Mutating a nanobody against the acetylase RimI

The starting design is a 116-residue nanobody that sits with all three CDR loops against bacterial RimI, the ribosomal protein S18 acetylase. It covers the end of a helix, the loop that follows and the neighbouring strands. All structures and outcomes here come from computer prediction, and none from an experiment.

Target sequence: MITTWFLQYQGPIQLLPILPENCLLMEATVASPELSQFLFTAVGNHWQWFSRLSWDYQQWLSYLSNESVRTWVLYQRGTPAGFIELNYHADSQQGPSVELKFFGLLPAFTGQGLGPKLLQAAIALGQQWLTGSTPDTIAGTSANVWVHTCSDDHPAALPTYQKAGFVIYRTSKDPADTPDNYAEAALCREYIYSRLAYFK

Starting nanobody: EVQLVESGGGLVQAGGSLGLSCSASGLTLSRNPNGWYRQAPGKQREFVARIVPPGRTFYADTVKGRFTISRDNAKNTVYLQMNSLKPEDTAVYYCSSLIFTGKTYWGQGTLVTVSS

Structure prediction before any mutation:
Amino acid sequence: MITTWFLQYQGPIQLLPILPENCLLMEATVASPELSQFLFTAVGNHWQWFSRLSWDYQQWLSYLSNESVRTWVLYQRGTPAGFIELNYHADSQQGPSVELKFFGLLPAFTGQGLGPKLLQAAIALGQQWLTGSTPDTIAGTSANVWVHTCSDDHPAALPTYQKAGFVIYRTSKDPADTPDNYAEAALCREYIYSRLAYFK
Amino acid sequence: EVQLVESGGGLVQAGGSLGLSCSASGLTLSRNPNGWYRQAPGKQREFVARIVPPGRTFYADTVKGRFTISRDNAKNTVYLQMNSLKPEDTAVYYCSSLIFTGKTYWGQGTLVTVSS
């Protein structure tokens, strides 16, 4: 039985964080399956992200070419340190929303306080996307930025979102896909690395 | 270098229509919120309309139902169609683009004069 929590951001309007001087946040505006596959596997291996490990080049390219999918990369000293992927949803029942689809740091870049800053950036970017401006257009209506996580994700995920101001608004329970996928994720990561070198 | 260039301003009779355009170079409009603001003589610049990716629009109450913002991604151009114009719409109209860093780029403005 897998529990999935859906959380909506309920905190104040966020500005982009002040990043350390040796850091830069940039949007990846060119759809690059090589870049996104690398980021997904390099960050997601320790967070149990399995959903895209079987994607081929065209599946990645089609996904990334959608205007509703946007990716930002955090660099430290010119080196990719982490990323944010946001998805825009035009759903009609509660108005448009932005999903924080994936975010995180590569393992070598953890432990420096960058995680909270990256999450702050993700919230700010989602709010900006929904409103198209800073405070002069947000009057009276909160921007719907949300995330979901499940009982099979890294145990720090849910507390991290809650500490940042996300509040559970829905919970679902589903039959489990087993955590045995971790060994398959490691094998897929090795396969993906060999394919990335091939694409050079 | 980022440049936004407005065109289409001019003199028009009350009740008439006018279309403004804003062409961009140095950035891609389809990835950013784009807007129109106006400034009448002796007044502060005020919001008129905004379009956000992938196409959601917002309008000031004073122009709602009369003005329409749109974007042509292939031409990297945003438009403001102004109908049922009133003398109170007389102003310099500026287009804007807000990039994710929080910086706003502005055009030089185009004058719209609505005569009674």
């Amino acid at each position: 039985m897998i529990t999935t929590w859906f959380l909506q951001y309920q905190g104040p309007i966020q500005l982009l964080p002040i990043l350390p001087e040796n850091c830069l946040l940039m949007e990846a505006t060119v759809a690059s399956p090589e870049l996104s596959q690398f980021l997904f596997t390099a960050v997601g291996n320790h967070w149990q992200w399995f959903s895209r490990l079987s994607w081929d080049y065209q599946q990645w390219l089609s996904y990334l070419s959608n205007e509703s999918v946007r990716t930002w990369v955090l660099y430290q000293r010119g080196t990719p340190a982490g990323f944010i992927e946001l998805n825009y949803h035009a759903d009609s029942q509660q108005g448009p929303s932005v999903e924080l689809k994936f975010f995180g740091l590569l393992p070598a870049f953890t432990g420096q306080g960058l995680g909270p800053k990256l999450l702050q950036a993700a919230i700010a970017l989602g709010q900006q996307w929904l409103t198209g401006s800073t405070p002069d257009t947000i009057a009276g209506t909160s921007a719907n930025v949300w995330v979901h996580t499940c009982s099979d994700d890294h145990p720090a995920a849910l507390p991290t979102y809650q500490k940042a101001g996300f509040v559970i608004y829905r919970t679902s329970k589903d039959p489990a896909d087993t955590p045995d996928n971790y060994a398959e994720a490691a094998l897929c990561r090795e396969y993906i690395y060999s394919r990335l070198a091939y694409f050079k | 270098e980022v440049q936004l260039v407005e065109s289409g301003g001019g003199l028009v009779q009350a009740g008439g229509s006018l279309g403004l355009s804003c062409s961009a170079s140095g950035l891609t409009l389809s990835r950013n919120p784009n807007g129109w603001y106006r400034q009448a003589p002796g007044k502060q610049r005020e919001f008129v309309a905004r379009i956000v990716p992938p196409g959601r629009t917002f309008y000031a109450d004073t122009v709602k139902g009369r003005f329409t913002i749109s974007r042509d991604n292939a031409k990297n151009t945003v438009y403001l169609q102004m109908n049922s114009l009133k003398p109170e719409d007389t102003a310099v109209y500026y287009c804007s683009s807000l990039i994710f860093t929080g910086k706003t780029y502005w055009g030089q403005g185009t004058l719209v004069t609505v005569s009674s």

Residues are numbered sequentially along each chain, not by an antibody scheme. In CDR1, R31 forms a salt bridge with target E27 and a backbone hydrogen bond with target R70, whose positive charge lies close to its own. Binder P33, R50 and V52 gather around target G132, while P54 and R56 of CDR2 meet target Y88 and P96, respectively. In CDR3, L98 rests against target Q128 and S133, and F100 occupies a hydrophobic patch formed by target L25, M26, W72 and L125. This design is the first lead, and each mutant is built from and compared with the current lead.

L98Y is predicted to stabilize the complex. The tyrosine keeps leucine's contact with target Q128, adds a hydrogen bond to it, and trades target S133 for T134 and P135. The pose also shifts: binder F100 leaves target L25 and M26, loses its backbone hydrogen bond to Q128, and settles against R70, Q128 and W129. The gain may come from the longer, polar-tipped side chain, the new seating or both. L98Y is carried forward.

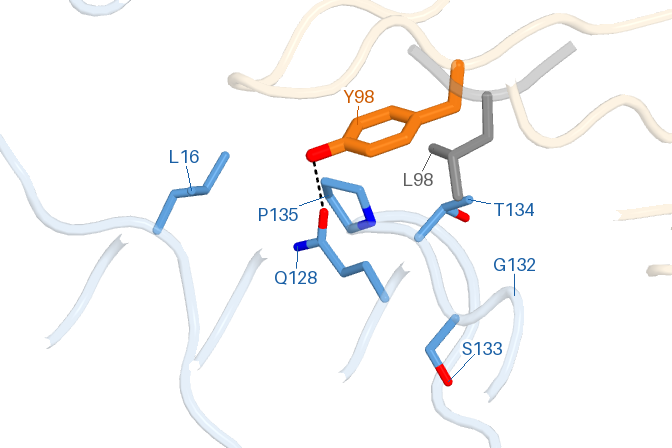
L98Y, with the old side chain in gray, the new one in orange, and target residues including Q128, S133, T134 and P135 in blue. Only one of the repeated predictions is pictured each time, with dashes for its possible hydrogen bonds; some don't hold up in repeat predictions, and the text doesn't count them.

With F58L in CDR2, computed binding goes down. In the current lead the phenylalanine lies against target T131, whereas leucine touches G132 instead. Binder R56 also loses its packing with target P96, and binder Y98 its packing with target Q128, which suggests that the ring helps seat other parts of the nanobody. F58 stays.

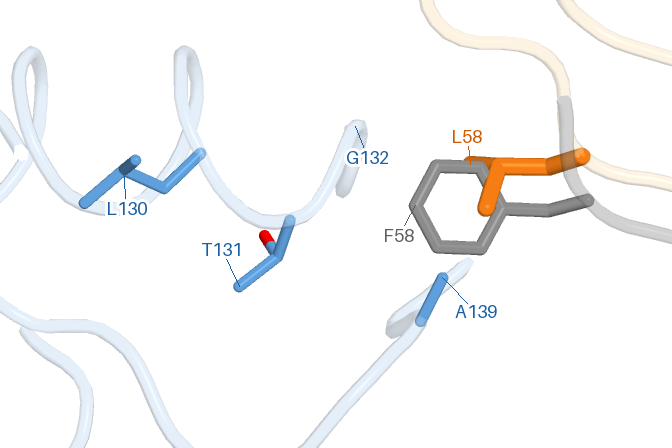
F58L beside target L130, T131, G132 and A139.

F58V makes the modelled interface deteriorate sharply. The nanobody can no longer be placed reliably, so there are no new contacts to interpret. Valine is short and branches next to the backbone, and it probably cannot span the distance to target T131 as phenylalanine does.

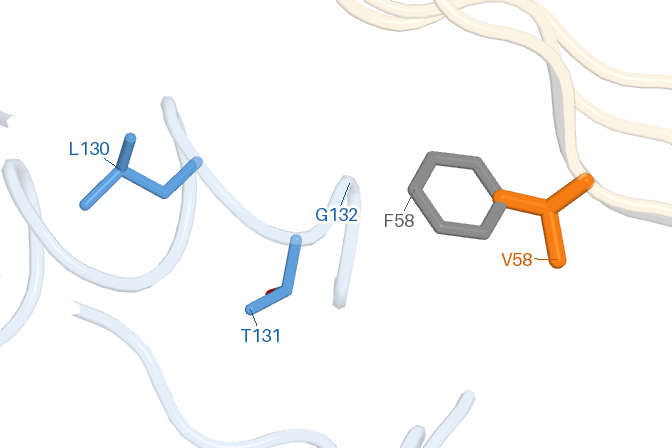
F58V laid onto the current lead's pose, near target L130, T131 and G132.

The CDR3 pair Y98R+F100L is predicted to destabilize the complex greatly, leaving its arrangement uncertain. It removes both the tyrosine that hydrogen-bonds to target Q128 and the ring that sits among target R70, W72, L125, Q128 and W129. Leucine offers less flat surface to the tryptophans, and arginine puts a charge at a neutral contact. Either could be responsible, and the pair is dropped.

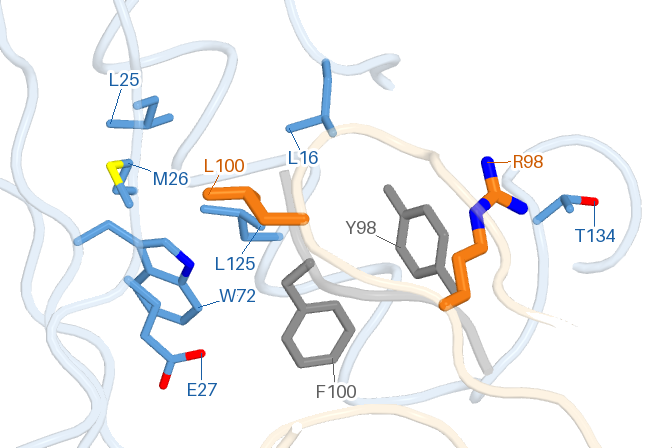
Y98R+F100L with target residues including L25, W72, L125 and T134.

Computed binding falls steeply with R31K in CDR1. The arginine pairs with target E27 and lies along T29 and R70, but with lysine no dependable binding mode emerges. Since lysine keeps the positive charge, charge alone seems insufficient. Arginine's flat guanidinium group can donate hydrogen bonds in several directions and stack against another arginine, which may suit a site flanked by target E27 and R70.

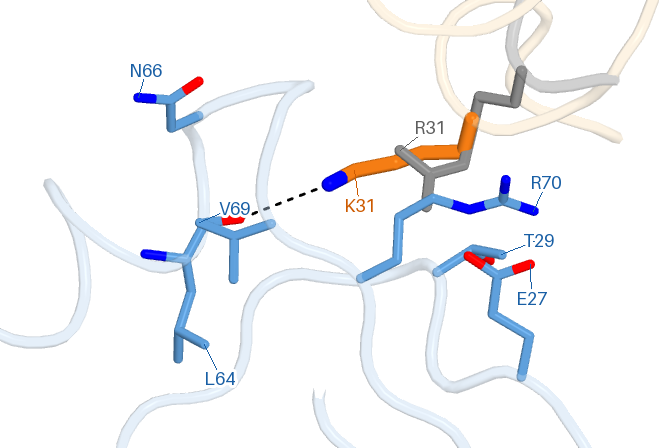
R31K among target residues including E27, T29 and R70.

R50Y+V52H, in CDR2, causes a large deterioration of the modelled interface. Both original residues touch target G132, and R50 also hydrogen-bonds to its backbone, while the mutant finds no settled position. A glycine lets its partners come very close to the main chain, so rigid rings may be hard to accommodate there. This mutant alone cannot divide the loss between its mutations.

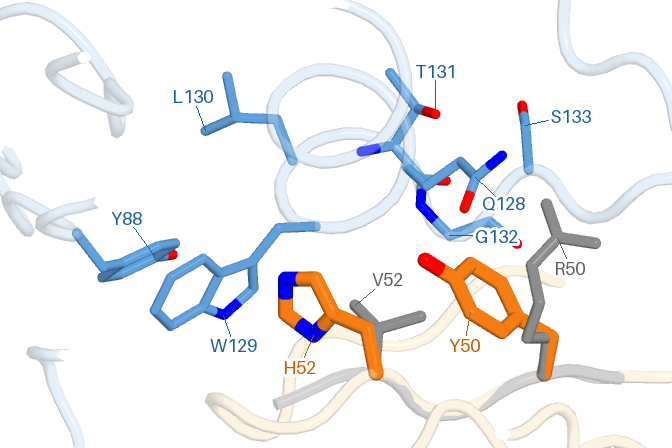
R50Y+V52H superimposed on the current lead's pose, with target Y88 and the stretch from Q128 to S133.

For R56K+F100R, the prediction is a much less stable complex, with no trustworthy pose. In the current lead, binder R56 leans on target P96 and hydrogen-bonds to the backbone of L130, a reach that the shorter lysine may not match. F100R meanwhile brings a charge to the largely hydrophobic patch around target L125. Burying charge is usually costly, though neither mutation is isolated here.

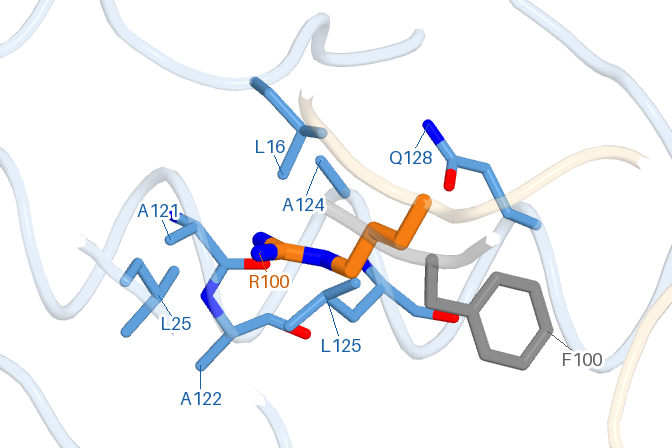
F100R from the double mutant, overlaid on the current lead's pose near target L16, L25, L125 and Q128.

T101M, in CDR3, lowers computed binding. Threonine touches target L25 and hydrogen-bonds to its backbone. Methionine gives up that bond and spreads across target L16, L25 and L125. The added hydrophobic contact apparently does not repay the lost bond or the cost of ordering a flexible side chain. Touching more of the target is not necessarily a gain, and T101 is kept.

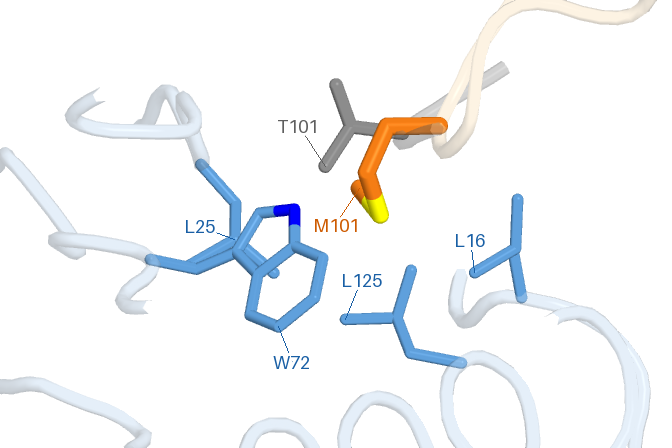
T101M with target L16, L25, W72 and L125.

The modelled interface deteriorates severely with R31I, and the nanobody's placement becomes unreliable. Isoleucine cannot replace the salt bridge to target E27, and its stubby, nonpolar side chain would probably leave that carboxylate without a partner.

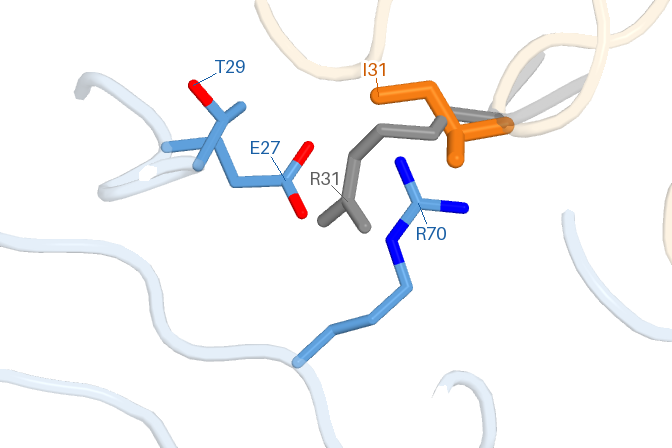
R31I placed on the current lead's pose, beside target E27, T29 and R70.

R31L is predicted to destabilize the complex strongly, and it yields no credible pose. Leucine branches farther from the backbone than isoleucine, so branching is unlikely to be the main problem. The shared loss of arginine's polar end, which engages target E27, is the simpler explanation.

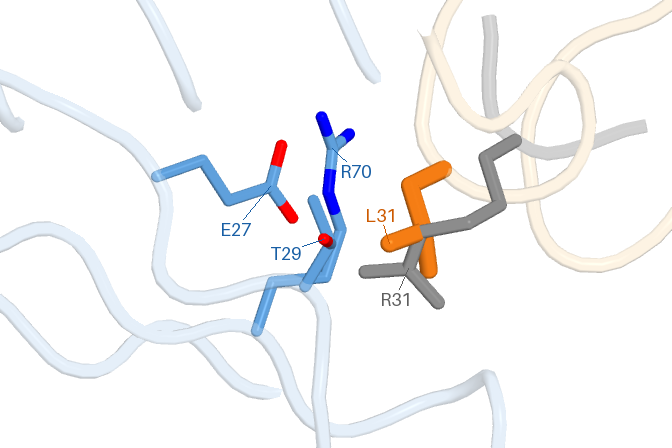
R31L next to target E27, T29 and R70.

With R31T+T104G, computed binding drops a long way, and the prediction does not settle on an interface. Threonine is short and uncharged, so it cannot reproduce the bridge to target E27. Binder T104 in CDR3 only grazes target D136, although glycine could loosen the loop. The other mutations at binder position 31 make R31T the likelier cause, without clearing T104G.

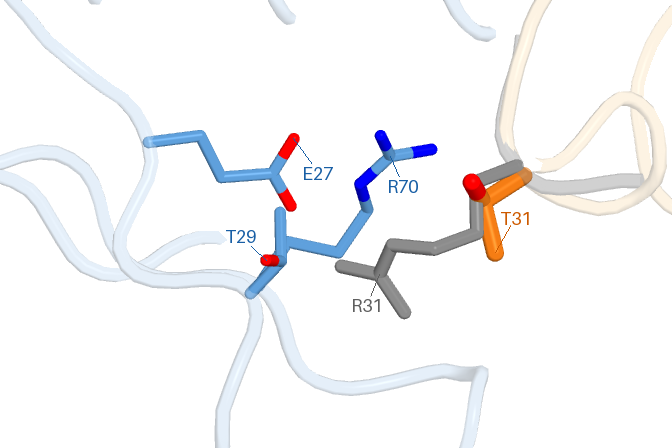
R31T from the double mutant, laid onto the current lead's pose with target E27, T29 and R70.

R31Y+R50S leaves the modelled interface far worse, with no well-defined position for the nanobody. It removes the arginine that pairs with target E27 together with the one that bonds to the backbone of target G132. Tyrosine and serine can both form hydrogen bonds, but their hydroxyls lack arginine's charge and geometry. Either loss, or both, could account for the result.

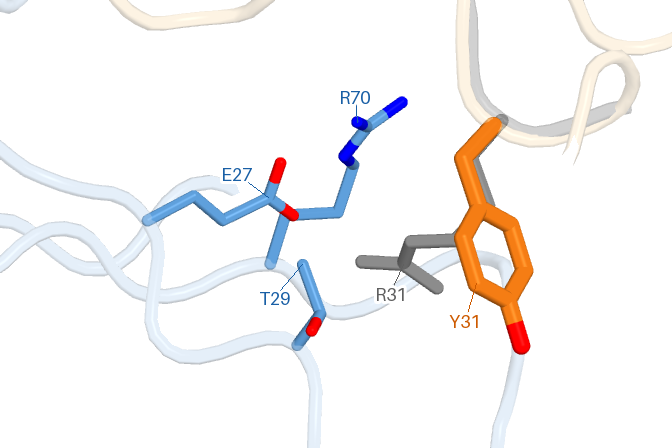
R31Y from the double mutant, superimposed on the current lead's pose by target E27, T29 and R70.

F58W sends computed binding sharply down. Tryptophan preserves the aromatic character of the residue facing target T131, yet the resulting pose is too uncertain to read. Its larger ring may crowd the target loop. Taken with leucine and valine, this suggests that the site prefers the particular size and shape of phenylalanine.

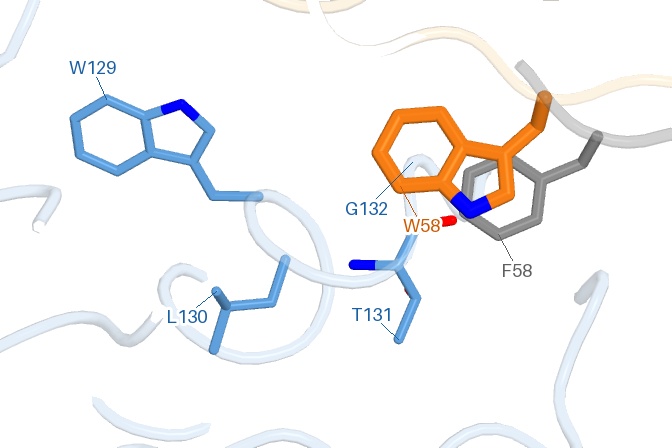
F58W alongside target W129, L130, T131 and G132.

R31E is predicted to weaken the complex drastically, and no convincing arrangement remains. A negative charge might seem a good match for target R70, but it would also face target E27, turning a salt bridge into a likely repulsion. The current lead still carries only L98Y.

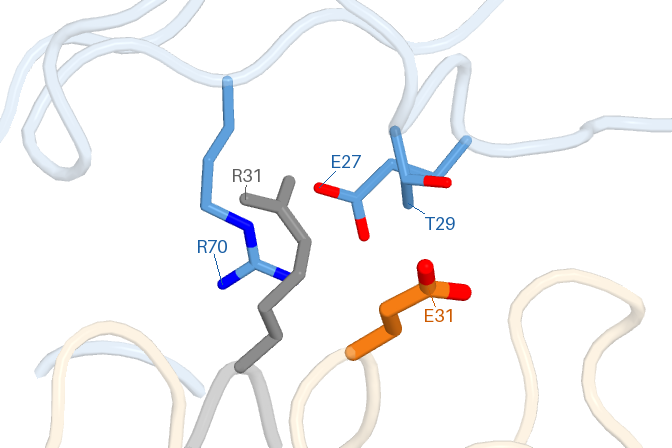
R31E with target E27, T29 and R70.

With P54F in CDR2, the modelled interface improves. Proline touches only target Y88, while phenylalanine keeps that contact and extends to E67 and W129. Its ring plausibly covers an aromatic surface that proline is too small to use. Nearby, binder P53 gains contact with target W129, and binder V52 moves from target G132 to T131. The gain comes even though binder T101 loses its hydrogen bond to the backbone of target L25. The current lead becomes P54F+L98Y.

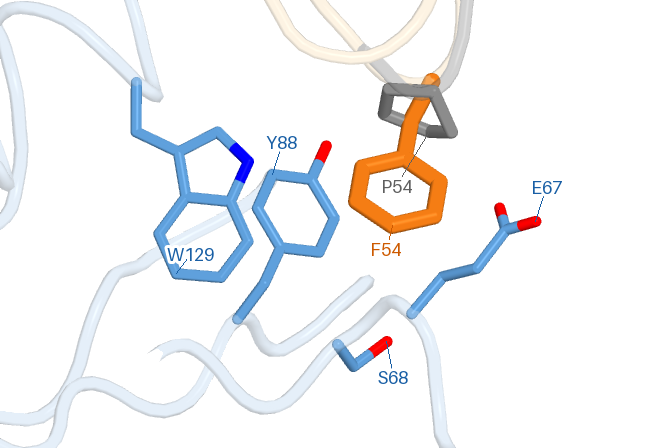
P54F with target E67, S68, Y88 and W129.

R50Y on this lead brings computed binding far down, and the nanobody's position is left unresolved. Here the arginine touches target G132 and hydrogen-bonds to the backbone of T131. A stiff tyrosine probably cannot follow the loop in the same way. R50Y is therefore damaging without V52H, at least in this background, while the effect of V52H alone remains unknown.

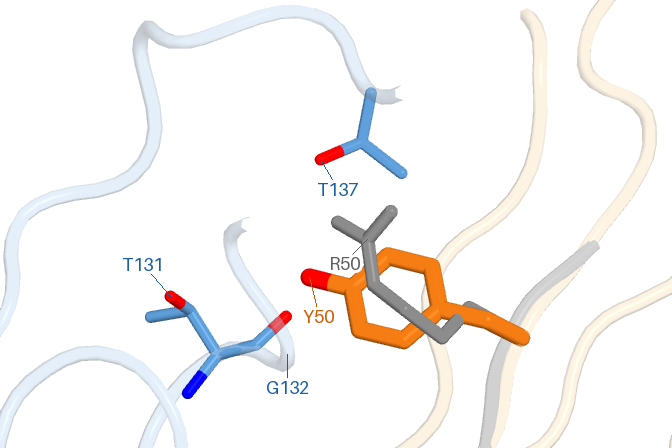
R50Y overlaid on the current lead's pose, near target T131, G132 and T137.

S30R+G102T is predicted to make the complex more stable. In CDR1, serine has no consistent partner, whereas arginine reaches target E67, lies against it and forms a salt bridge. In CDR3, glycine only brushes target L16, and the threonine replacing it makes no lasting contact. Its neighbour T101, however, gains contact with target L16 and recovers the hydrogen bond to the backbone of target L25. The salt bridge is the most visible explanation, but a better-seated CDR3 may contribute too. Both mutations join the current lead.

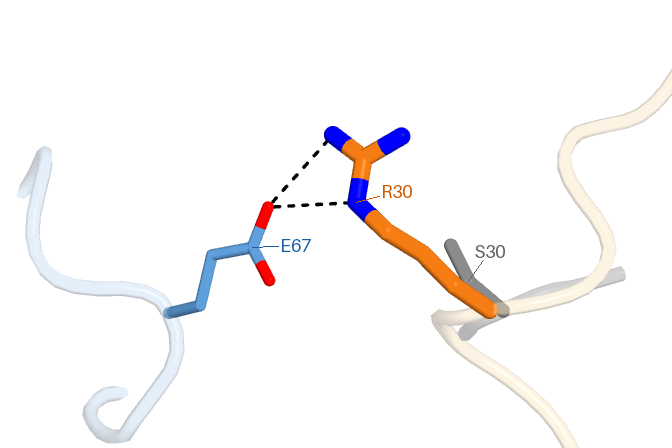
S30R from the double mutant, with target E67.

R31W makes the modelled interface deteriorate greatly, with no reliable pose to inspect. Tryptophan could in principle stack against target R70, but it cannot form the salt bridge with target E27. The new arginine at binder position 30 apparently does not stand in for the lost one, and R31 is retained.

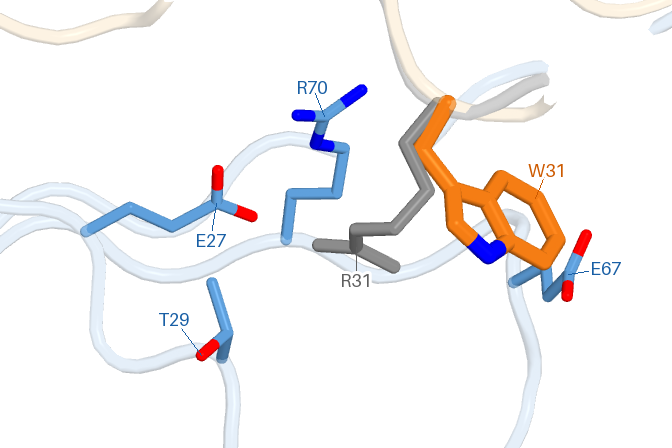
R31W laid onto the current lead's pose, with target E27, T29, E67 and R70.

The best design overall is S30R+P54F+L98Y+G102T. Its computed binding is far better than that of the starting nanobody, and its interface is predicted with confidence.

Final nanobody: EVQLVESGGGLVQAGGSLGLSCSASGLTLRRNPNGWYRQAPGKQREFVARIVPFGRTFYADTVKGRFTISRDNAKNTVYLQMNSLKPEDTAVYYCSSYIFTTKTYWGQGTLVTVSS

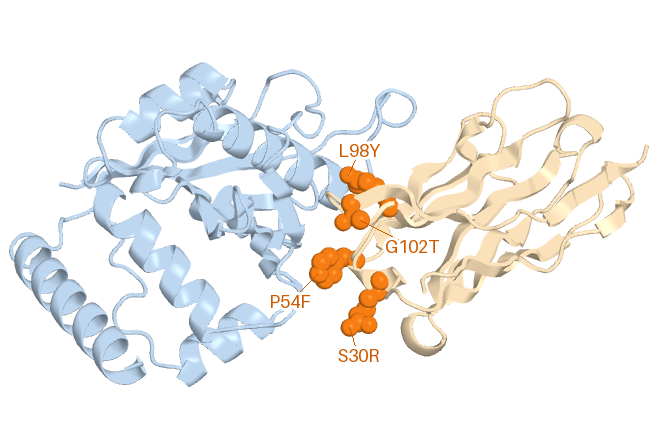
The whole final complex, with the target in pale blue, the nanobody in pale orange and the side chains that differ from the start as orange spheres.

Against this face of RimI, the predictions favor aromatic side chains around the helix that carries target Q128 and W129. Binder F100 covers the patch at target W72, L125 and W129, binder F54 spans target Y88 and W129, and binder Y98 combines packing with a hydrogen bond to target Q128. Beside target T131, binder position 58 does best with phenylalanine. At binder position 101, a small side chain that can bond to the backbone of target L25 is preferred to a longer hydrophobic one.

Around these contacts, the predictions favor arginines with specific partners. Binder R31 pairs with target E27 and tolerates none of the replacements tried, not even lysine. Binder R30, which arrives together with T102, pairs with target E67. Binder R50 and R56 hold the end of the helix and the following loop, hydrogen-bonding in the final model to target T137 and the backbone of L130, respectively. For predicted binding, the things to avoid in the nanobody are replacing R31, putting tyrosine at position 50, making position 58 smaller or larger, and trading the hydrogen bond of T101 for bulk. Giving up the ring at position 100 also looks unwise, although that evidence comes only from double mutants.